The surface we are looking at today is a helical face of an RNA polymerase sigma-70 factor from an unclassified Bacteroidota bacterium, with a hydrophobic middle and charged edges. A 66-residue minibinder was modelled against it. Every structure and binding effect here was computed, and none was measured.

The target sequence: MAHADSHRPDPLVERIRRGDRRAFERCFRAHYEALCRFARGYVDRLGVAEDLVQEVFLEVWTERRDLDDVERSLRAYLYGMTRHRALKHLRSERVRAEWAARGDLRRAVPAAVPDEADDALHHEELEQQAQEAVDALPERRRQIFLLSRRHELTYAEIAGALDLSVKTVETQMSRALRFLRERLEDATTP

The starting binder: MSEEEKRDMRAFMRGAIRFSQLLEAAKNEEKAEKIREAFEKTHEEDGGPTEESFEKFFKAAMEILD

This is the structural model for those sequences.
């Protein structure tokens, strides 16, 4: 106890463990939309993403007594569970699609491209080029970059959510930033 | 948890989603703060919100949005 290495314990988690519905409601509202946007990177339909996130929180409530303050942050836990359920959903859909049709191979990428929320950033041609550079990143590297910059997870949280080592997350971020920096430097150097 | 308890918790989560939608609909930070205060007042009980407390809250919130 009291070994908060990288983050302080989340006070809402302790209240949720006790069955405090108010704490659960605050936690749910605080994360719902971000987790839905994250799930949309895996699944095509908003309704499916919403269902997956609600299932995540139902599990959080059902298993609340086993939540552990010494584990990763609550955000890493929620994103990891959301990813897990999204991948399970994709596997189930692939099997069903194989029974229904053979010619339509859905290449639904488990680490999907979460670009749909960038309309608010269209300002100049340079911003469009930056978005295109992000879109050009390899799938895992792009996912890690967006989790850090769009969802503001720490590298430790990203590692926990994606089941990767922190060193892998650091390496992928370093490579993403180098790639983006080089493209911007090329655009400004005649 | 029983199937009935799961159904109740799903309804609870739907109420929480509507709470967030009401806050976004406020468009005015003063109204949003009044909505948050109404939620706290209707949910002061130990154990947190119920369907009945959400109903009382939603009625109060709709009046604030008027």
């Amino acid at each position: 106890m009291a070994h908060a290495d990288s983050h302080r314990p989340d006070p809402l988690v302790e209240r949720i463990r006790r069955g405090d519905r108010r704490a659960f409601e605050r936690c749910f509202r605080a994360h719902y939309e971000a987790l839905c946007r994250f799930a949309r990177g895996y699944v095509d339909r908003l309704g499916v993403a919403e269902d997956l996130v609600q299932e995540v929180f139902l599990e959080v409530w059902t298993e609340r007594r086993d939540l552990d303050d010494v584990e990763r942050s609550l955000r890493a836990y929620l994103y990891g569970m959301t990813r897990h359920r999204a991948l399970k959903h994709l596997r189930s859909e692939r099997v069903r699609a194989e029974w229904a049709a053979r010619g339509d191979l859905r290449r639904a990428v488990p680490a999907a491209v979460p670009d749909e929320a960038d309309d608010a950033l269209h300002h100049e041609e340079l911003e469009q080029q930056a978005q295109e550079a992000v879109d050009a990143l390899p799938e895992r590297r792009r996912q890690i970059f967006l989790l850090s910059r769009r969802h503001e997870l720490t590298y430790a949280e990203i590692a926990g959510a994606l089941d990767l080592s922190v060193k892998t997350v650091e390496t992928q971020m370093s490579r993403a930033l180098r790639f983006l920096r080089e493209r911007l430097e090329d655009a400004t150097t005649p | 948890m029983s199937e009935e308890e799961k159904r109740d918790m799903r309804a609870f989560m739907r109420g929480a989603i509507r709470f967030s939608q009401l806050l976004e609909a406020a468009k005015n930070e003063e109204k949003a703060e009044k909505i948050r205060e109404a939620f706290e007042k209707t949910h002061e009980e130990d154990g947190g919100p119920t369907e009945e407390s959400f109903e009382k809250f939603f009625k109060a919130a709709m009046e604030i949005l008027d």

The binder's first helix laid Met9, Met13 and Ile17 along a strip formed by the target's Phe24, Phe28, Tyr32, Leu58 and Trp61. Its second helix met the target's Arg22 and Glu25. Each candidate was made from the best design so far, which I'll call the template, and compared with it. Mutations always refer to the binder.

## Candidate 1: positions 20 and 24

In the presence of Ser20 to Met and Glu24 to Lys, predicted binding appeared enhanced. On the first helix, serine had only grazed the target's Arg29, whereas methionine lay against Arg29 and Tyr32. Glu24 had sat near the target's like-charged Glu33, and lysine turned that into a salt bridge. Either change could have helped, and both went into the template.

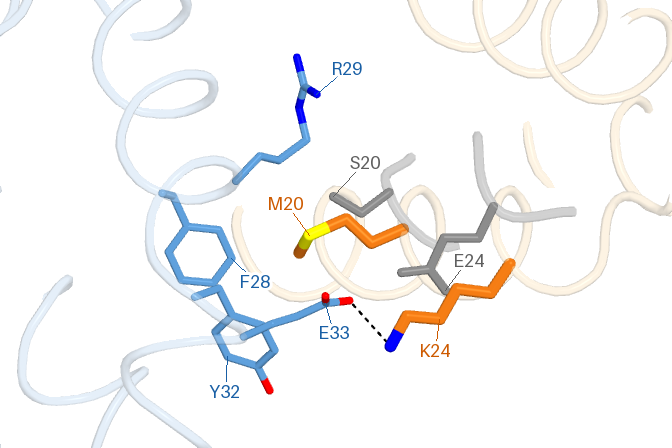
Ser20 to Met and Glu24 to Lys near the target's Arg29, Tyr32 and Glu33, with old side chains gray, new ones orange and target residues blue. These views use one predicted model apiece and draw its polar contacts as dashes; the text counts only contacts that most of the models share.

## Candidate 2: position 39

The Phe39 to Tyr variant, set against the template, was a stronger predicted binder. This second-helix ring already rested on the target's Glu25. Tyrosine kept the contact and added a hydrogen bond to that glutamate, which probably explains the gain. Tyr39 was carried forward.

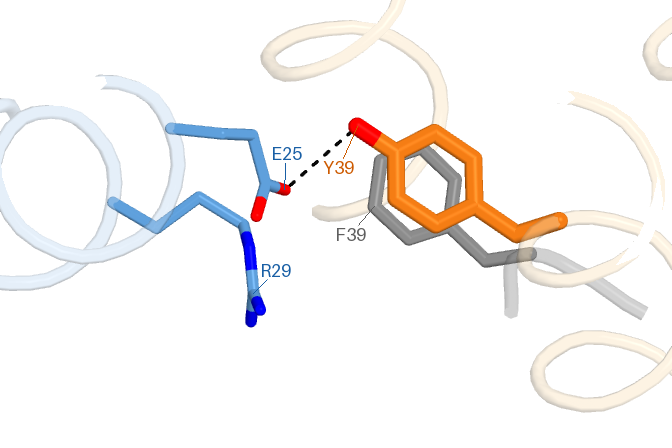
Phe39 to Tyr beside the target's Glu25 and Arg29.

## Candidate 3: positions 1, 39 and 40

Met1 to Leu, Tyr39 to Gly and Glu40 to Val together weakened predicted binding sharply. At the amino terminus, leucine covered the target's Trp61 and Thr62 as methionine had. But glycine gave up the hold on Glu25, and valine lost the salt bridge to Arg22. Those second-helix losses seemed the likelier cause, and the template stayed.

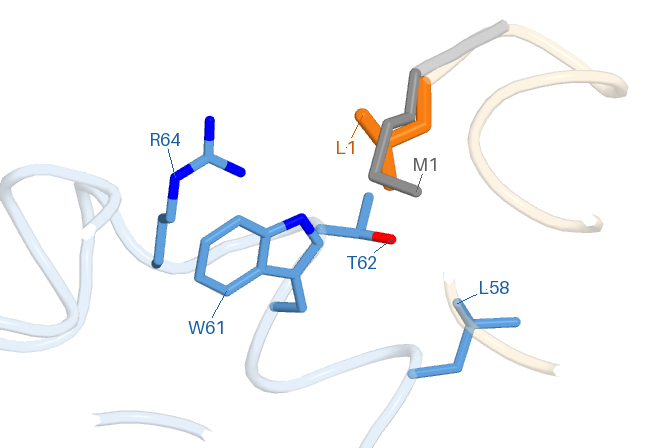
Met1 to Leu with the target's Leu58, Trp61, Thr62 and Arg64.

## Candidate 4: positions 16 and 24

Taken together, Ala16 to Val and Lys24 to Leu appeared neutral for predicted binding. Valine kept alanine's contacts with the target's Phe28 and Arg29 and also reached Glu25, while leucine dropped the salt bridge to Glu33. A gain may have offset a loss, or neither mattered much. Neither was kept.

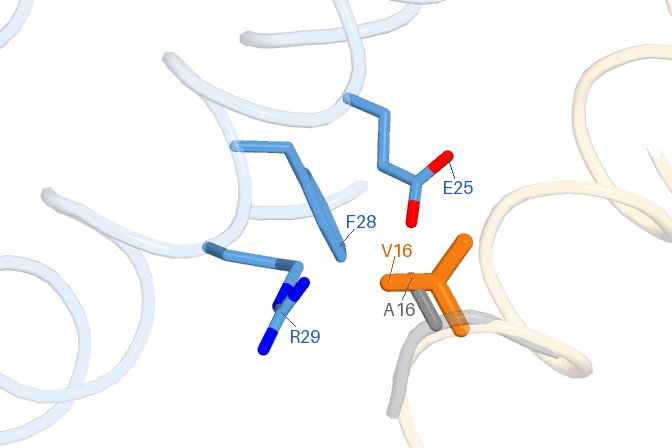
Ala16 to Val among the target's Glu25, Phe28 and Arg29.

## Candidate 5: positions 1, 9 and 12

With Met1 to Gln, Met9 to Phe and Phe12 to Tyr, predicted binding appeared greatly diminished. Glutamine let go of the target's Trp61 and Thr62. Phe9 still touched Phe24 and Trp61 but traded Leu58 for Arg21. Tyr12 made hydrogen bonds to Glu25 and the backbone of Arg21, yet left Phe24. The new polar contacts perhaps could not repay the lost hydrophobic ones. The template stood.

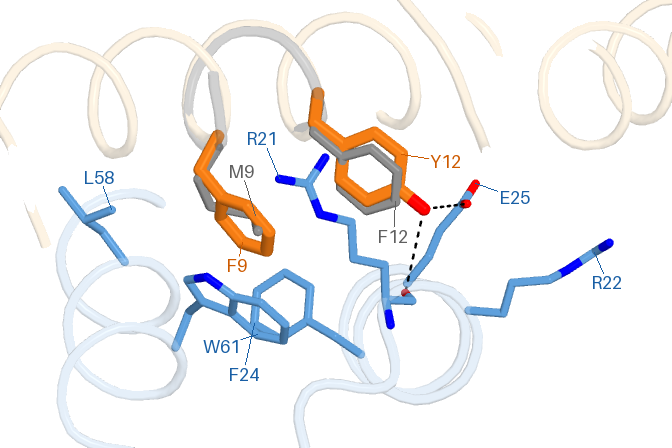
Met9 to Phe and Phe12 to Tyr with the target's Arg21, Phe24, Glu25, Leu58 and Trp61.

## Candidate 6: positions 9, 12 and 20

The variant with Met9 to Glu, Phe12 to Trp and Met20 to Lys was a far weaker predicted binder, and was dropped. It could not be placed reliably, so we can reason only from the old contacts. Glutamate would have brought charge among the target's Phe24, Leu58 and Trp61, tryptophan more bulk beside Arg21 and Glu25, and lysine a positive charge next to Arg29.

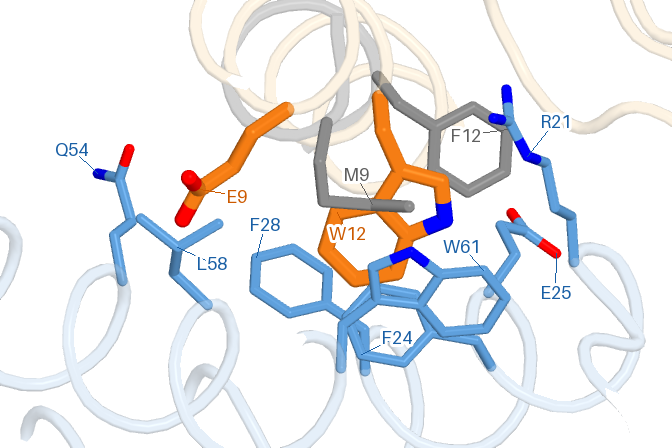
Phe12 to Trp and Met9 to Glu, laid onto the earlier design's pose, near the target's Arg21, Phe24, Glu25, Leu58 and Trp61.

## Candidate 7: positions 13 and 39

The consequence of Met13 to Lys and Tyr39 to Arg was much weaker predicted binding, with no dependable pose. Met13 had nestled among the target's Phe24, Phe28, Gln54, Phe57 and Leu58, where burying a charge should be costly. Arginine might have paired with Glu25, but it removed the ring that lay there. Both mutations were discarded.

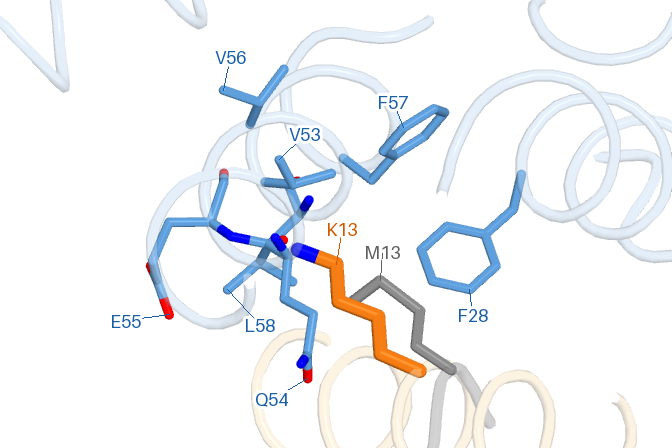
Met13 to Lys, laid onto the earlier design's pose, with the target's Phe28, Gln54, Phe57 and Leu58.

## Candidate 8: positions 9 and 39

As a pair, Met9 to Gln and Tyr39 to His appeared to disfavor binding strongly in the prediction. The arrangement on the target was again uncertain. Glutamine is about methionine's size, but its amide probably suited the patch at Phe24, Leu58 and Trp61 poorly. Histidine may have been too short to copy tyrosine's bond to Glu25. The template was retained.

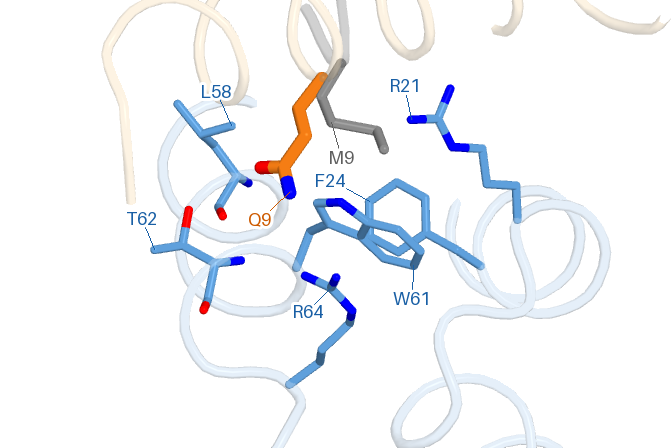
Met9 to Gln, laid onto the earlier design's pose, near the target's Phe24, Leu58 and Trp61.

## Candidate 9: positions 12, 43 and 47

In the presence of Phe12 to Leu, His43 to Leu and Gly47 to Glu, predicted binding appeared enhanced. Leu12 kept the target's Glu25 but left Arg21 and Phe24. On the second helix, Leu43 extended histidine's contact with Arg22 to Glu25. Loop position 47 made no lasting contact either way.

Elsewhere, the binder's Met1 took over Leu58 from Met9, and its Glu5 gained a hydrogen bond to Trp61 and a salt bridge to Arg64. The smaller residue at 12 may have let the helix settle differently, though no mutation can be credited alone. All three entered the template.

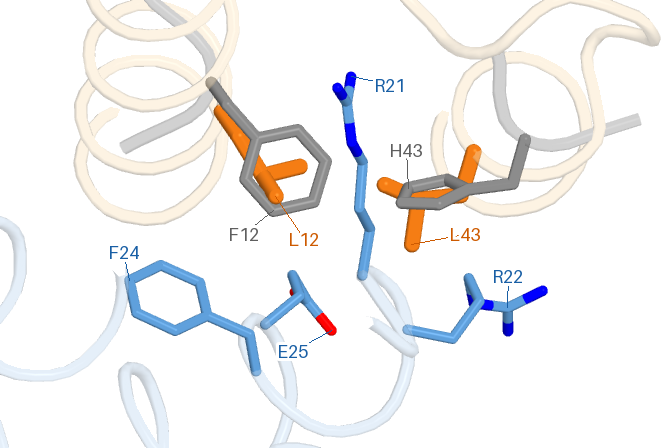
Phe12 to Leu and His43 to Leu with the target's Arg21, Arg22, Phe24 and Glu25.

## Candidate 10: position 39

The Tyr39 to Asp variant was a much weaker predicted binder than the template. Aspartate found a salt bridge with the target's Arg29, but put a negative charge beside Glu25, where tyrosine had packed and hydrogen-bonded. The binder's Glu40 also lost Arg22, and Leu43 lost Glu25. This lone mutation suggested that Tyr39 helped seat the second helix, and tyrosine stayed.

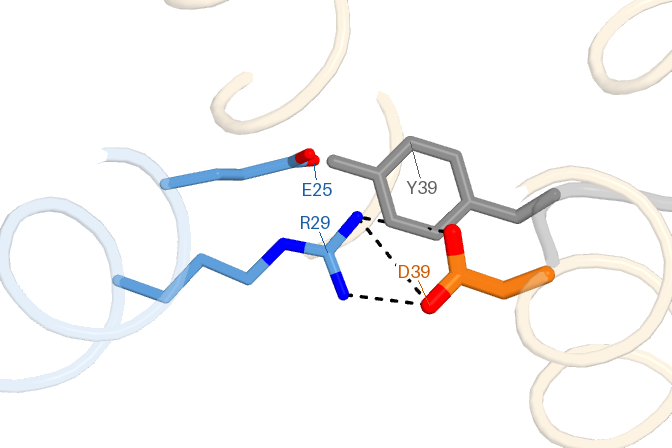
Tyr39 to Asp with the target's Glu25 and Arg29.

## Candidate 11: positions 9, 16 and 40

Met9 to Trp, Ala16 to Asp and Glu40 to His brought a steep fall in predicted binding, and no trustworthy pose emerged. Tryptophan may have crowded the space by the target's Arg21, Phe24 and Trp61. Aspartate would have set a charge against Phe28, and histidine replaced Arg22's acidic partner. None was adopted.

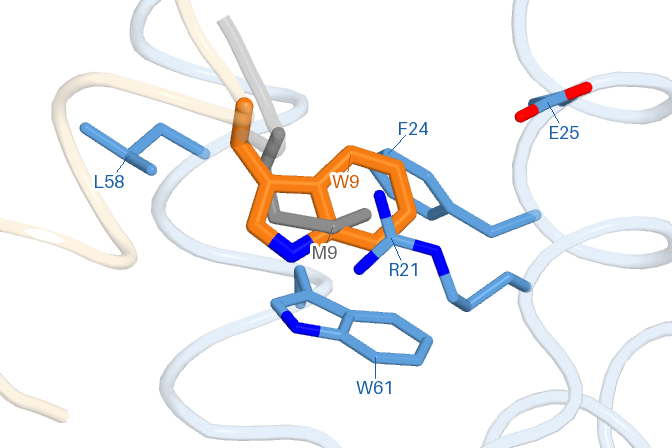
Met9 to Trp near the target's Arg21, Phe24, Glu25, Leu58 and Trp61.

## Candidate 12: positions 5, 39 and 40

Taken together, Glu5 to Lys, Tyr39 to Val and Glu40 to Gln appeared highly unfavorable for predicted binding, leaving the placement unresolved. Glu5 had bridged the target's Arg21 and Arg64, which would be expected to repel lysine. Valine lacked the ring and hydroxyl that met Glu25, and glutamine lacked the charge that paired with Arg22. The template was unchanged.

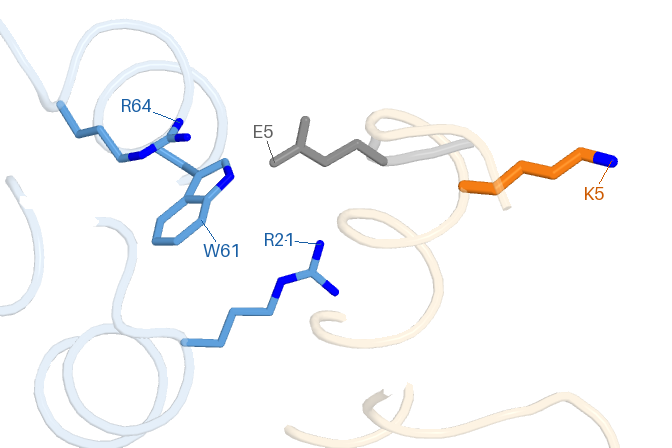
Glu5 to Lys, laid onto the earlier design's pose, with the target's Arg21, Trp61 and Arg64.

## Candidate 13: positions 19, 22 and 28

With Phe19 to Leu, Leu22 to Ala and Asn28 to Thr, predicted binding appeared unaffected. Leucine leaned on the target's Arg29 as phenylalanine had, so an aromatic ring seemed unnecessary there. Binder positions 22 and 28 had no consistent contact before or after. The mutations were not carried forward.

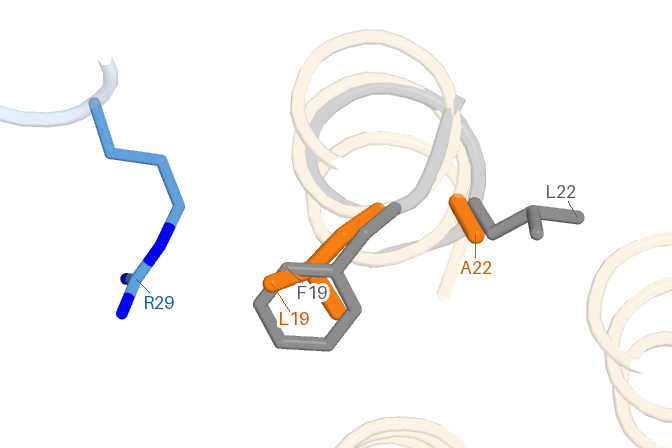
Phe19 to Leu beside the target's Arg29.

## Candidate 14: positions 13 and 44

The variant with Met13 to Leu and Glu44 to Arg was an equivalent predicted binder. Leucine kept the target's Phe24, Phe28 and Gln54 and reached Phe57 and Leu58, which methionine no longer did in this template. Position 44 only brushed Arg22 with either charge. Meanwhile the binder's Met1 lost Leu58 and Thr62, and Asp8 lost Arg21, perhaps offsetting any gain. The template stayed.

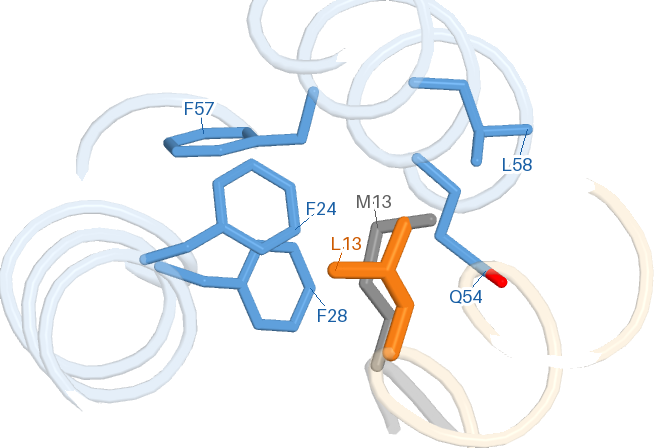
Met13 to Leu among the target's Phe24, Phe28, Gln54, Phe57 and Leu58.

## Candidate 15: positions 1 and 9

The consequence of Met1 to Asp and Met9 to Asp was greatly weakened predicted binding. Asp1 abandoned the target's Leu58, Trp61 and Thr62. Asp9 formed a salt bridge with Arg21 and a hydrogen bond with Trp61 but left Phe24, and the binder's Glu5 lost Trp61 and Arg64. Polar bonds apparently made a poor substitute for hydrophobic cover, and both methionines remained.

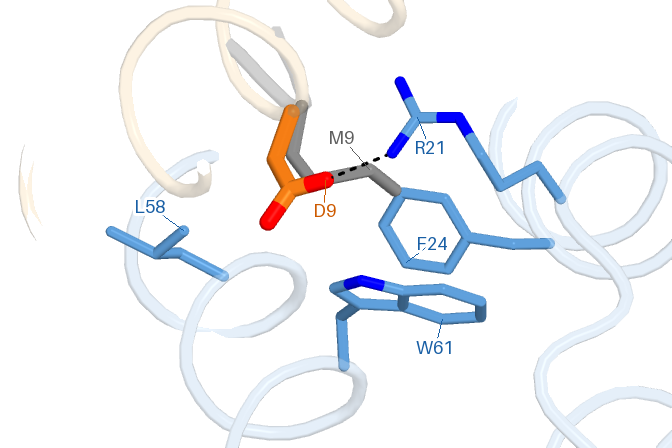
Met9 to Asp with the target's Arg21, Phe24, Leu58 and Trp61.

## Candidate 16: position 40

Taken on its own, Glu40 to Gln appeared neutral for predicted binding and was not kept. The salt bridge to the target's Arg22 faded to a glancing contact, while the binder's Leu12 picked up Arg21. That bridge therefore seemed dispensable, which pointed to Lys5 or Val39 as the trouble in candidate 12.

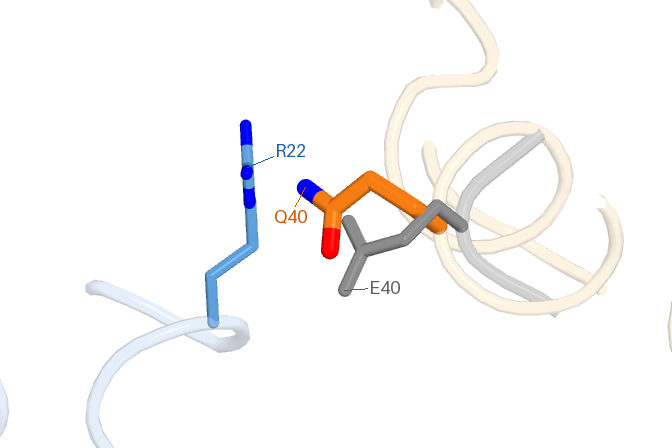
Glu40 to Gln beside the target's Arg22.

## What the predictions favor

The best design was candidate 9, with a confidently modelled interface and predicted binding far better than at the start. It carried Ser20 to Met, Glu24 to Lys, Phe39 to Tyr, Phe12 to Leu, His43 to Leu and Gly47 to Glu.

Its sequence: MSEEEKRDMRALMRGAIRFMQLLKAAKNEEKAEKIREAYEKTLEEDEGPTEESFEKFFKAAMEILD

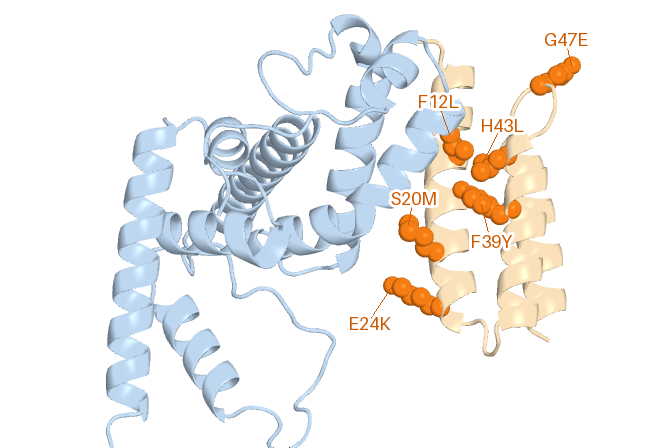
The whole final complex, with the target pale blue, the binder pale orange and side chains that differ from the start as orange spheres.

So what did this target want? The predictions favored hydrophobic side chains along its aromatic strip: methionine at binder positions 1 and 9, methionine or leucine at 13, Ile17 and Met20, with a small nonpolar residue at 16. Around the target's Glu25 they favored Tyr39, the best-supported single choice, flanked by leucines at 12 and 43. At the edges, the preferred design set Glu5 and Asp8 toward the target's arginines and Lys24 toward Glu33, while positions 19, 40 and 44 looked more forgiving.

The predictions argued against an acid at 39 or the loss of its tyrosine. With less certainty, since these changes came in groups, they also disfavored a positive charge at 5, polar or large aromatic residues at 9, and charged residues on the hydrophobic strip, even where a new salt bridge could form.